# Side-chain replacements in an antibody Fv against a bacterial VOC family protein

A surface that mixes charged and nonpolar side chains poses a chemical dilemma. Covering the nonpolar groups releases ordered water, but covering a charge strips away water that a new partner must replace. The target here, a bacterial VOC family protein, presented such a mixture across its strands and loops. Every effect on binding described below came from a calculation on modelled structures, with nothing measured in an experiment.

Target sequence: MSDGIGFIGFRTDRFDSMVRLFRDLIGLEVIRETAGATWFRLGTDAELHVYADADPDHAFFTTGPVVGLRVDDVDATRARLEADGLEMLTAIERSATAAWCHFRGPDGTVLEIIGPARR

Starting antibody Fv: VH: QVQLQQSGPRLVRPSQTLSLTCAISGDSISKSEVEWSWIRQSPSRGLEWLGRTYPHYSGDNKYAVSVESRITVNPDTSRNQFTLQLNSVTPEDTALYYCAREDFRHSFFPGDIYWGQGTLVTVSS VL: QSALTQPASVSGSPGQSITISCTGTSSDVGYYSSVHWYQQHPDKAPKVLLYEVSKRPSGVSSRFSGSKSGNTASLTISGLQAEDQADYHCQSYARNKKWVFGGGTKLTVL

Backbone model:
Amino acid sequence: MSDGIGFIGFRTDRFDSMVRLFRDLIGLEVIRETAGATWFRLGTDAELHVYADADPDHAFFTTGPVVGLRVDDVDATRARLEADGLEMLTAIERSATAAWCHFRGPDGTVLEIIGPARR
Amino acid sequence: QVQLQQSGPRLVRPSQTLSLTCAISGDSISKSEVEWSWIRQSPSRGLEWLGRTYPHYSGDNKYAVSVESRITVNPDTSRNQFTLQLNSVTPEDTALYYCAREDFRHSFFPGDIYWGQGTLVTVSS
Amino acid sequence: QSALTQPASVSGSPGQSITISCTGTSSDVGYYSSVHWYQQHPDKAPKVLLYEVSKRPSGVSSRFSGSKSGNTASLTISGLQAEDQADYHCQSYARNKKWVFGGGTKLTVL
Repeated sequence: MSDGIGFIGFRTDRFDSMVRLFRDLIGLEVIRETAGATWFRLGTDAELHVYADADPDHAFFTTGPVVGLRVDDVDATRARLEADGLEMLTAIERSATAAWCHFRGPDGTVLEIIGPARR
Repeated sequence: QVQLQQSGPRLVRPSQTLSLTCAISGDSISKSEVEWSWIRQSPSRGLEWLGRTYPHYSGDNKYAVSVESRITVNPDTSRNQFTLQLNSVTPEDTALYYCAREDFRHSFFPGDIYWGQGTLVTVSS
Repeated sequence: QSALTQPASVSGSPGQSITISCTGTSSDVGYYSSVHWYQQHPDKAPKVLLYEVSKRPSGVSSRFSGSKSGNTASLTISGLQAEDQADYHCQSYARNKKWVFGGGTKLTVL
């Protein structure tokens, strides 16, 4: 574990209100906006994302804020999580520069690991 | 793995409509936090972003002011492709046209920007 | 929406450091932290070099660094190498949720 938290994601049926909370009341910097998603800077190396509940790609965000933890090797970390018997919610998704996946912790909390692309 | 394959005519007469297609393999056009753009490049103007579509959220298209009266970018989810239509072209629209994919899901790890192979379009009589 | 202003060309010798500027307005470069830099070699599509002002994708050398102050973003290349000879483009995500590119900078390594 080299970098801590890289992501906090909210899925909400009150999209505009949650965006207003973070942007206007708390004062987080917006770094990008799409329809149905708004991204905020959270310190130097993390982001806070708000997703509308109609977004099918985040429908499994059902246990409150999803924390994405940075790891040096997503493949190796996923293998350890699987060996411990944890429920994996997605395959490893990859880009040329990153890998990530989602899983449930022992109490059912939806979590993410994310790191550099390997191989 | 993600590939963008462009097709369309390389010669268009002035006043006609330029139409280009970008076919996507290895990804879905409807994926969240992925935008699909058309960009052109010429010696006189360099790179110029023309517009993009975000099919995950219907109706969320954006176009550059310089072309917004003439441009349409249309997704086609059934064929997993998107098109550029640029109306009323002039010789100033001669350029190398690229389609591009930008993944914004984790901005501190920018999604790949996948560029099509480029299509040189000449507008002349 | 005007193109972002970059110098048309810069040059340097191997081992030197150079900086390329990208100047816009408070509605683009000065509004969000969404400034990207692209490297483009001849006959190739542009490739992301830096994103979000200063962040490097995996595989990009630490010789490339970025910063922003007000309406100007800067790309610095330290320890110039022959393979750095290319065109460099900046891009900003503007307040109106549209992208704008700079005019591009040709870097010559002497």

HC and LC mark the binder's heavy and light chains, each numbered sequentially rather than by an antibody convention. Each variant was compared with the parent sequence, meaning the best design up to that point.

## HC F104D

HC Phe104 in CDR-H3 was replaced by aspartate. Its contacts were unknown, because the starting design could not be placed reliably on the target. The replacement was computed to be unfavorable and was dropped. The variant had no dependable placement either, so no contact explained the cost of trading an aromatic ring for a small acid.

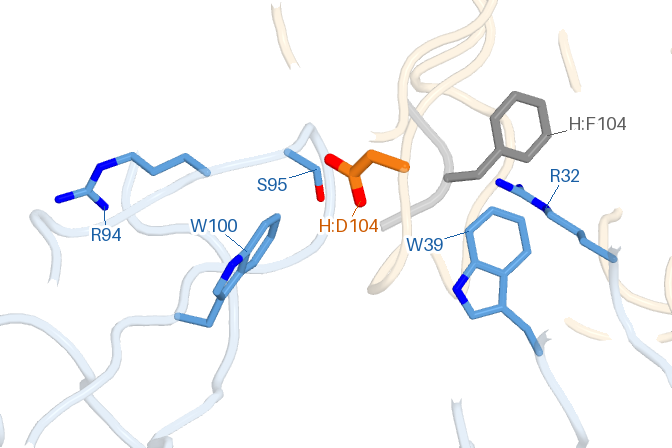
HC F104D with target Arg32, Trp39 and Trp100, showing the old side chain in gray, the new one in orange and target residues in blue. Each close-up shows one of several predicted models, with close polar atoms joined by dashes; only those that persist from model to model count as bonds in the text.

## LC S58R

Arginine replaced LC Ser58, a CDR-L2 residue with no established partners. Predicted binding stayed about level, and the parent sequence was retained. The new arginine lay near target Arg118, a pairing of positive charges unlikely to offer any attraction.

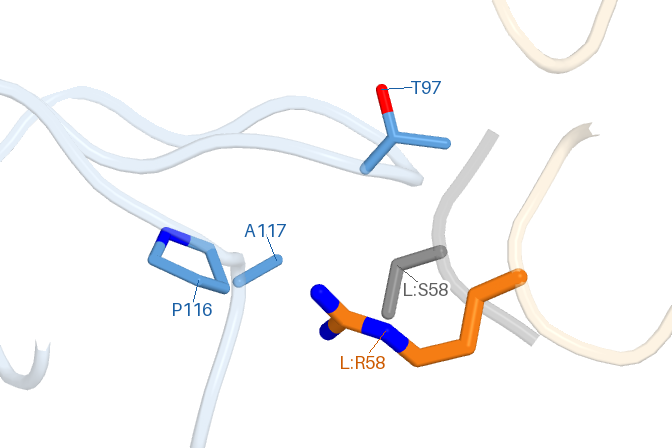
LC S58R with target Thr97, Pro116 and Ala117.

## HC Y54T

In CDR-H2, HC Tyr54, whose contacts were likewise undefined, became the smaller, branched threonine. The change was computed to be neutral and was not kept. The binder's position remained uncertain, leaving no structural basis for an explanation.

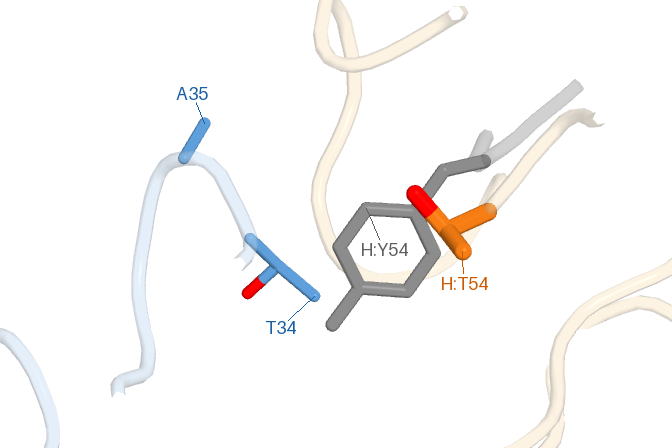
HC Y54T with target Thr34 and Ala35.

## HC D112K

This variant reversed the charge of HC Asp112 in CDR-H3, which had no assignable contacts in the parent sequence. Lysine was expected to hurt binding, so aspartate stayed. The variant gave no trustworthy model of the complex, and the cause remained open.

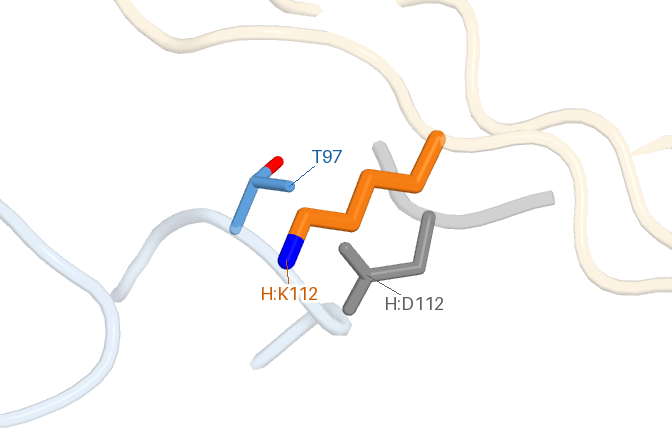
HC D112K with target Thr97, the old binder superimposed on the new pose.

## HC S107T

HC Ser107, another CDR-H3 residue without known partners, became threonine, which keeps the hydroxyl and adds a methyl group. No appreciable effect was predicted, and serine was retained. Threonine hydrogen-bonded to target Glu47 through both its backbone and its side chain. Serine offers the same bonding groups, which may explain why the two fared alike.

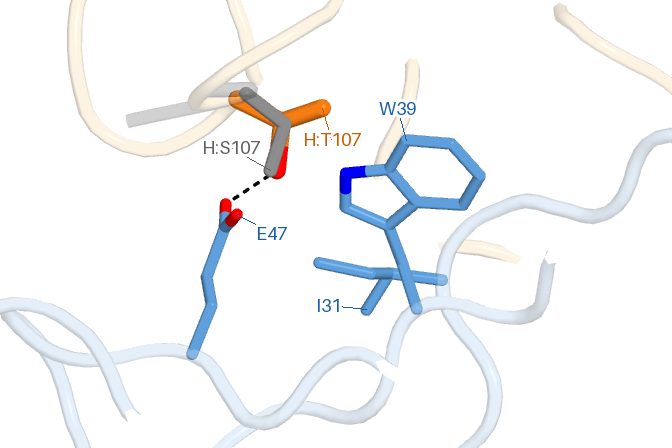
HC S107T with target Ile31, Trp39 and Glu47.

## HC S32L

Leucine took the place of HC Ser32 in CDR-H1, whose surroundings on the target were unresolved. The replacement was expected neither to help nor to hurt, and it was set aside. Leucine rested against target Ala37, Trp39 and Tyr51, while its backbone hydrogen-bonded to target Asp57. These plausible contacts did not explain the lack of gain, a reminder that nonpolar contact alone guarantees nothing.

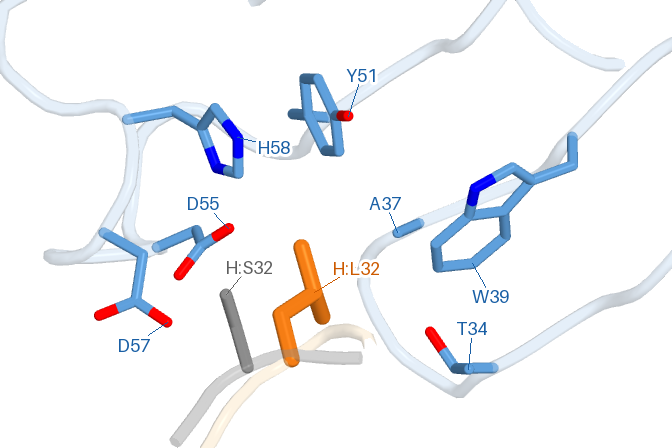
HC S32L with target Ala37, Trp39, Tyr51 and Asp57.

## LC K97H

LC Lys97 in CDR-L3, also lacking defined contacts, was changed to histidine. The computed effect was negligible, so the starting design remained the parent sequence. Histidine lay against target Glu33 and hydrogen-bonded to it. Lysine can also partner a carboxylate, so the imidazole may have offered no advantage.

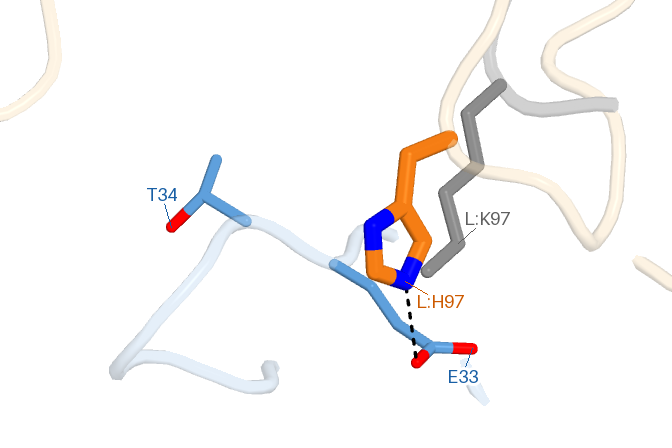
LC K97H with target Glu33 and Thr34.

## LC S33I

In CDR-L1, isoleucine replaced LC Ser33, for which no partners could be assigned. The replacement was computed to be strongly favorable, and this variant became the parent sequence.

Isoleucine nestled against target Glu29, Ile31 and Arg41, and its backbone formed a hydrogen bond with the backbone of target Val30. Glutamate and arginine carry their charges on hydrocarbon stems, which can form a nonpolar patch together with a neighboring isoleucine. The new side chain probably covered such a patch. Its branching at the beta carbon may also have favored the extended conformation suited to backbone pairing.

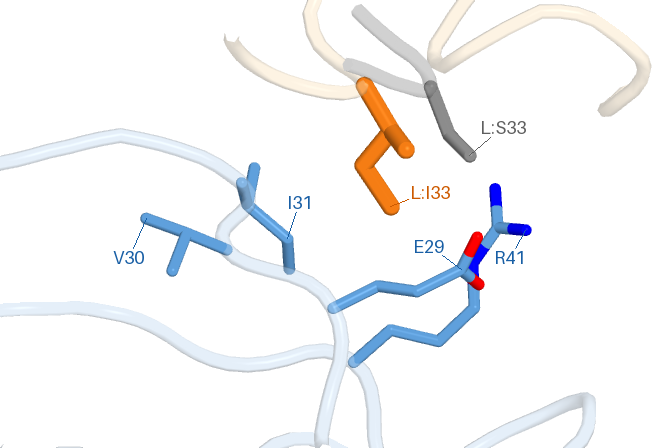
LC S33I with target Glu29, Val30, Ile31 and Arg41.

## HC H106R

HC His106 in CDR-H3 touched target Phe7, Trp100 and Ile114 and hydrogen-bonded to target Glu112. Replacing it with arginine was expected to help, and the change was carried forward alongside LC S33I.

Arginine kept the same nonpolar neighbors and formed a salt bridge with target Glu112. Elsewhere, HC His56 gained packing against target Asp57. The likely advantage lay in arginine's dual character: its long stem could lie along the hydrophobic residues while its guanidinium group, more reliably charged than histidine, met the acid.

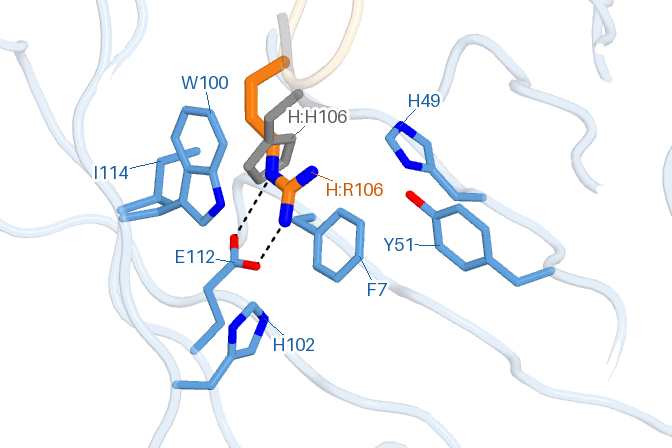
HC H106R with target Phe7, Trp100, Glu112 and Ile114.

## HC H56R

HC His56 in CDR-H2 hydrogen-bonded to target Asp55 and Asp57 and leaned on target Pro56 and Asp57. Arginine at this position was computed to be about equivalent and was not adopted.

It formed a salt bridge with target Asp57, but histidine's other contacts disappeared. Neighboring HC Tyr57 also lost its contact with target Ala35 and its hydrogen bond to target Asp55. The new ion pair apparently did no more than offset these losses.

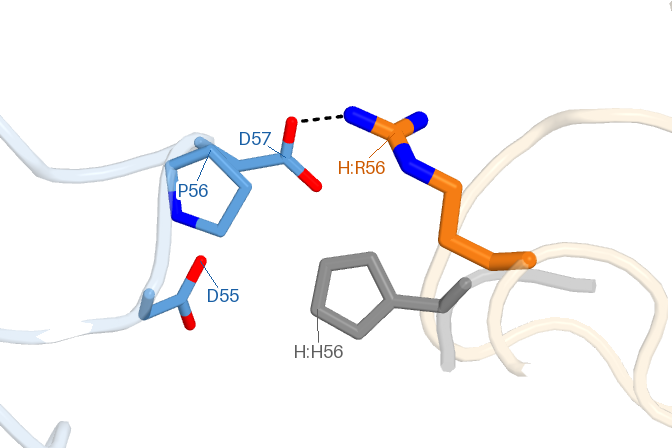
HC H56R with target Asp55, Pro56 and Asp57.

## LC G30E

LC Gly30 in CDR-L1, which made no persistent contact with the target, became glutamate. The calculation found this unfavorable, and glycine stayed.

Glutamate found no steady partner either, yet contacts vanished elsewhere: the hydrogen bonds from HC Tyr57 to target Asp55 and from HC Asp112 to target Ser95, and the packing of LC Lys97 against target Thr34. Glycine permits backbone angles that other residues resist, so an altered loop shape was one possible, indirect cause.

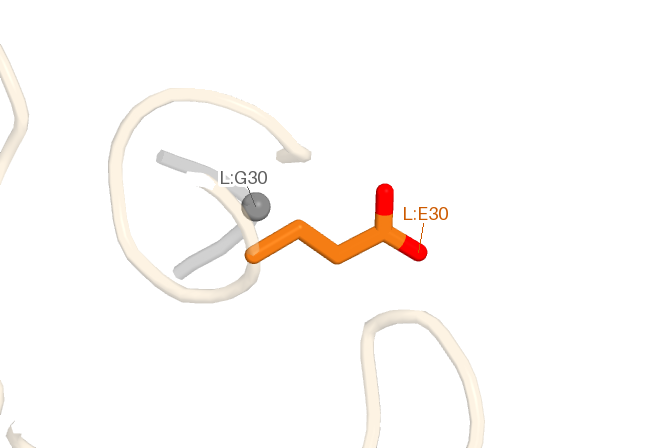
LC G30E, with no target residue near enough to be drawn.

## HC R106W

Tryptophan replaced HC Arg106, which paired with target Glu112 and lay against target Phe7, Trp100 and Ile114. This was expected to hurt, and the parent sequence kept arginine.

The indole touched all of those residues and target His49 as well, but it could not form the salt bridge. HC Arg105 switched its own bridge from target Glu93 to Glu112, and HC Tyr57 lost its hydrogen bond to target Asp55. LC Glu52 gained a bridge to target Arg41, and HC Glu33 no longer sat near the like charge of target Asp55, but these changes evidently did not compensate. Taken together, histidine, arginine and tryptophan suggested that complementing the acid from this position mattered more than aromatic bulk.

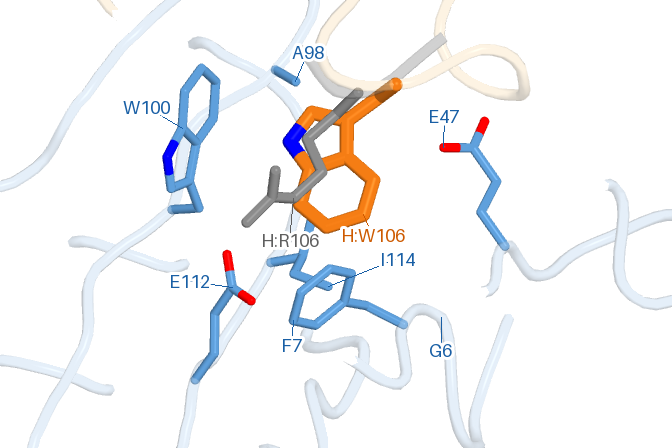
HC R106W with target Phe7, Trp100, Glu112 and Ile114.

## HC P110D

HC Pro110 in CDR-H3, which only grazed target Thr97, was changed to aspartate. The variant was computed to be favorable and became the new parent sequence.

Aspartate made fuller contact with target Thr97, and adjacent HC Phe109 gained contact with target Arg70. In CDR-H2, HC Tyr57 left target Ala35 to lie against target Asp55 and Pro56, while HC His56 lost its packing against target Pro56 and Asp57. The new acid formed no salt bridge with the target, so the benefit may have come from removing proline's backbone constraint and letting the loop settle.

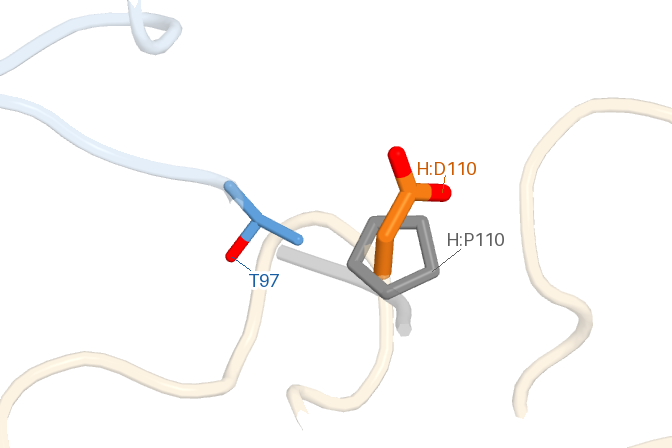
HC P110D with target Thr97.

## LC S34E

LC Ser34 in CDR-L1 hydrogen-bonded to the backbone of target Ile31. Its replacement by glutamate was expected to hurt severely and was discarded.

Glutamate pressed against target Ile31 and Arg32 and formed a salt bridge with the latter. However, the bond to the target backbone was gone, and HC Tyr57 lost its packing against target Asp55 and Pro56. The position probably suited a short hydrogen-bond donor, a role that a longer carboxylate could not fill even with a positive partner nearby.

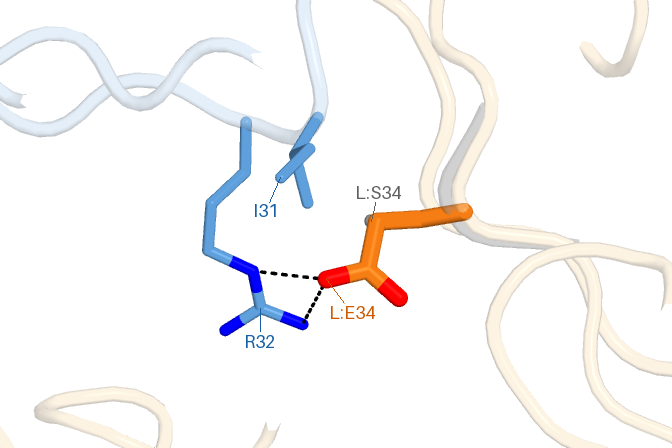
LC S34E with target Ile31 and Arg32.

## LC S33I + HC H106R + HC P110D

The best design overall carried these three replacements. It was predicted to bind far better than the starting Fv, although its modelled interface was only moderately certain.

Final sequence: VH: QVQLQQSGPRLVRPSQTLSLTCAISGDSISKSEVEWSWIRQSPSRGLEWLGRTYPHYSGDNKYAVSVESRITVNPDTSRNQFTLQLNSVTPEDTALYYCAREDFRRSFFDGDIYWGQGTLVTVSS VL: QSALTQPASVSGSPGQSITISCTGTSSDVGYYISVHWYQQHPDKAPKVLLYEVSKRPSGVSSRFSGSKSGNTASLTISGLQAEDQADYHCQSYARNKKWVFGGGTKLTVL

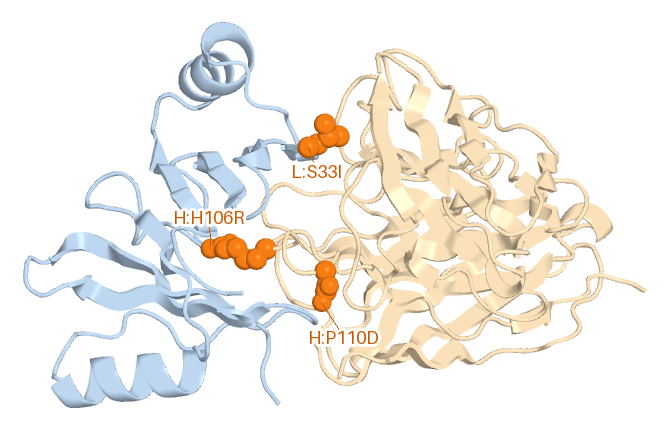
The whole final complex, with the target in pale blue, the binder in pale orange and the side chains changed by LC S33I + HC H106R + HC P110D as orange spheres.

## What this target wanted from a binder

In CDR-L1, the predictions favored a close fit along target residues Glu29 to Glu33. A branched hydrophobic residue, LC Ile33, gave the only large gain. It was flanked by aromatic LC Tyr32 and by the small hydroxyl of LC Ser34, which reached the target backbone.

In CDR-H3, they favored a long cation at HC position 106, able to cover nonpolar surface and pair with target Glu112, and they preferred aspartate to proline at HC position 110. In the final model, HC Phe104 lay against target Arg32 and Trp39, and HC Asp112 hydrogen-bonded to the target loop from Ser95 to Thr97. In hindsight, these roles may explain why replacing either was unfavorable. HC Phe108 and Phe109 covered target Arg70 and Ile114, HC Glu35 and Glu102 paired with target Arg32, and HC Arg105 paired with target Glu93, although none of these binder positions was varied.

The predictions argued against an acid at HC position 104 or LC positions 30 and 34, lysine at HC position 112, and tryptophan at HC position 106. They favored a new salt bridge where the existing packing survived, and gave no advantage to one that came at the cost of established hydrogen bonds and neighboring contacts.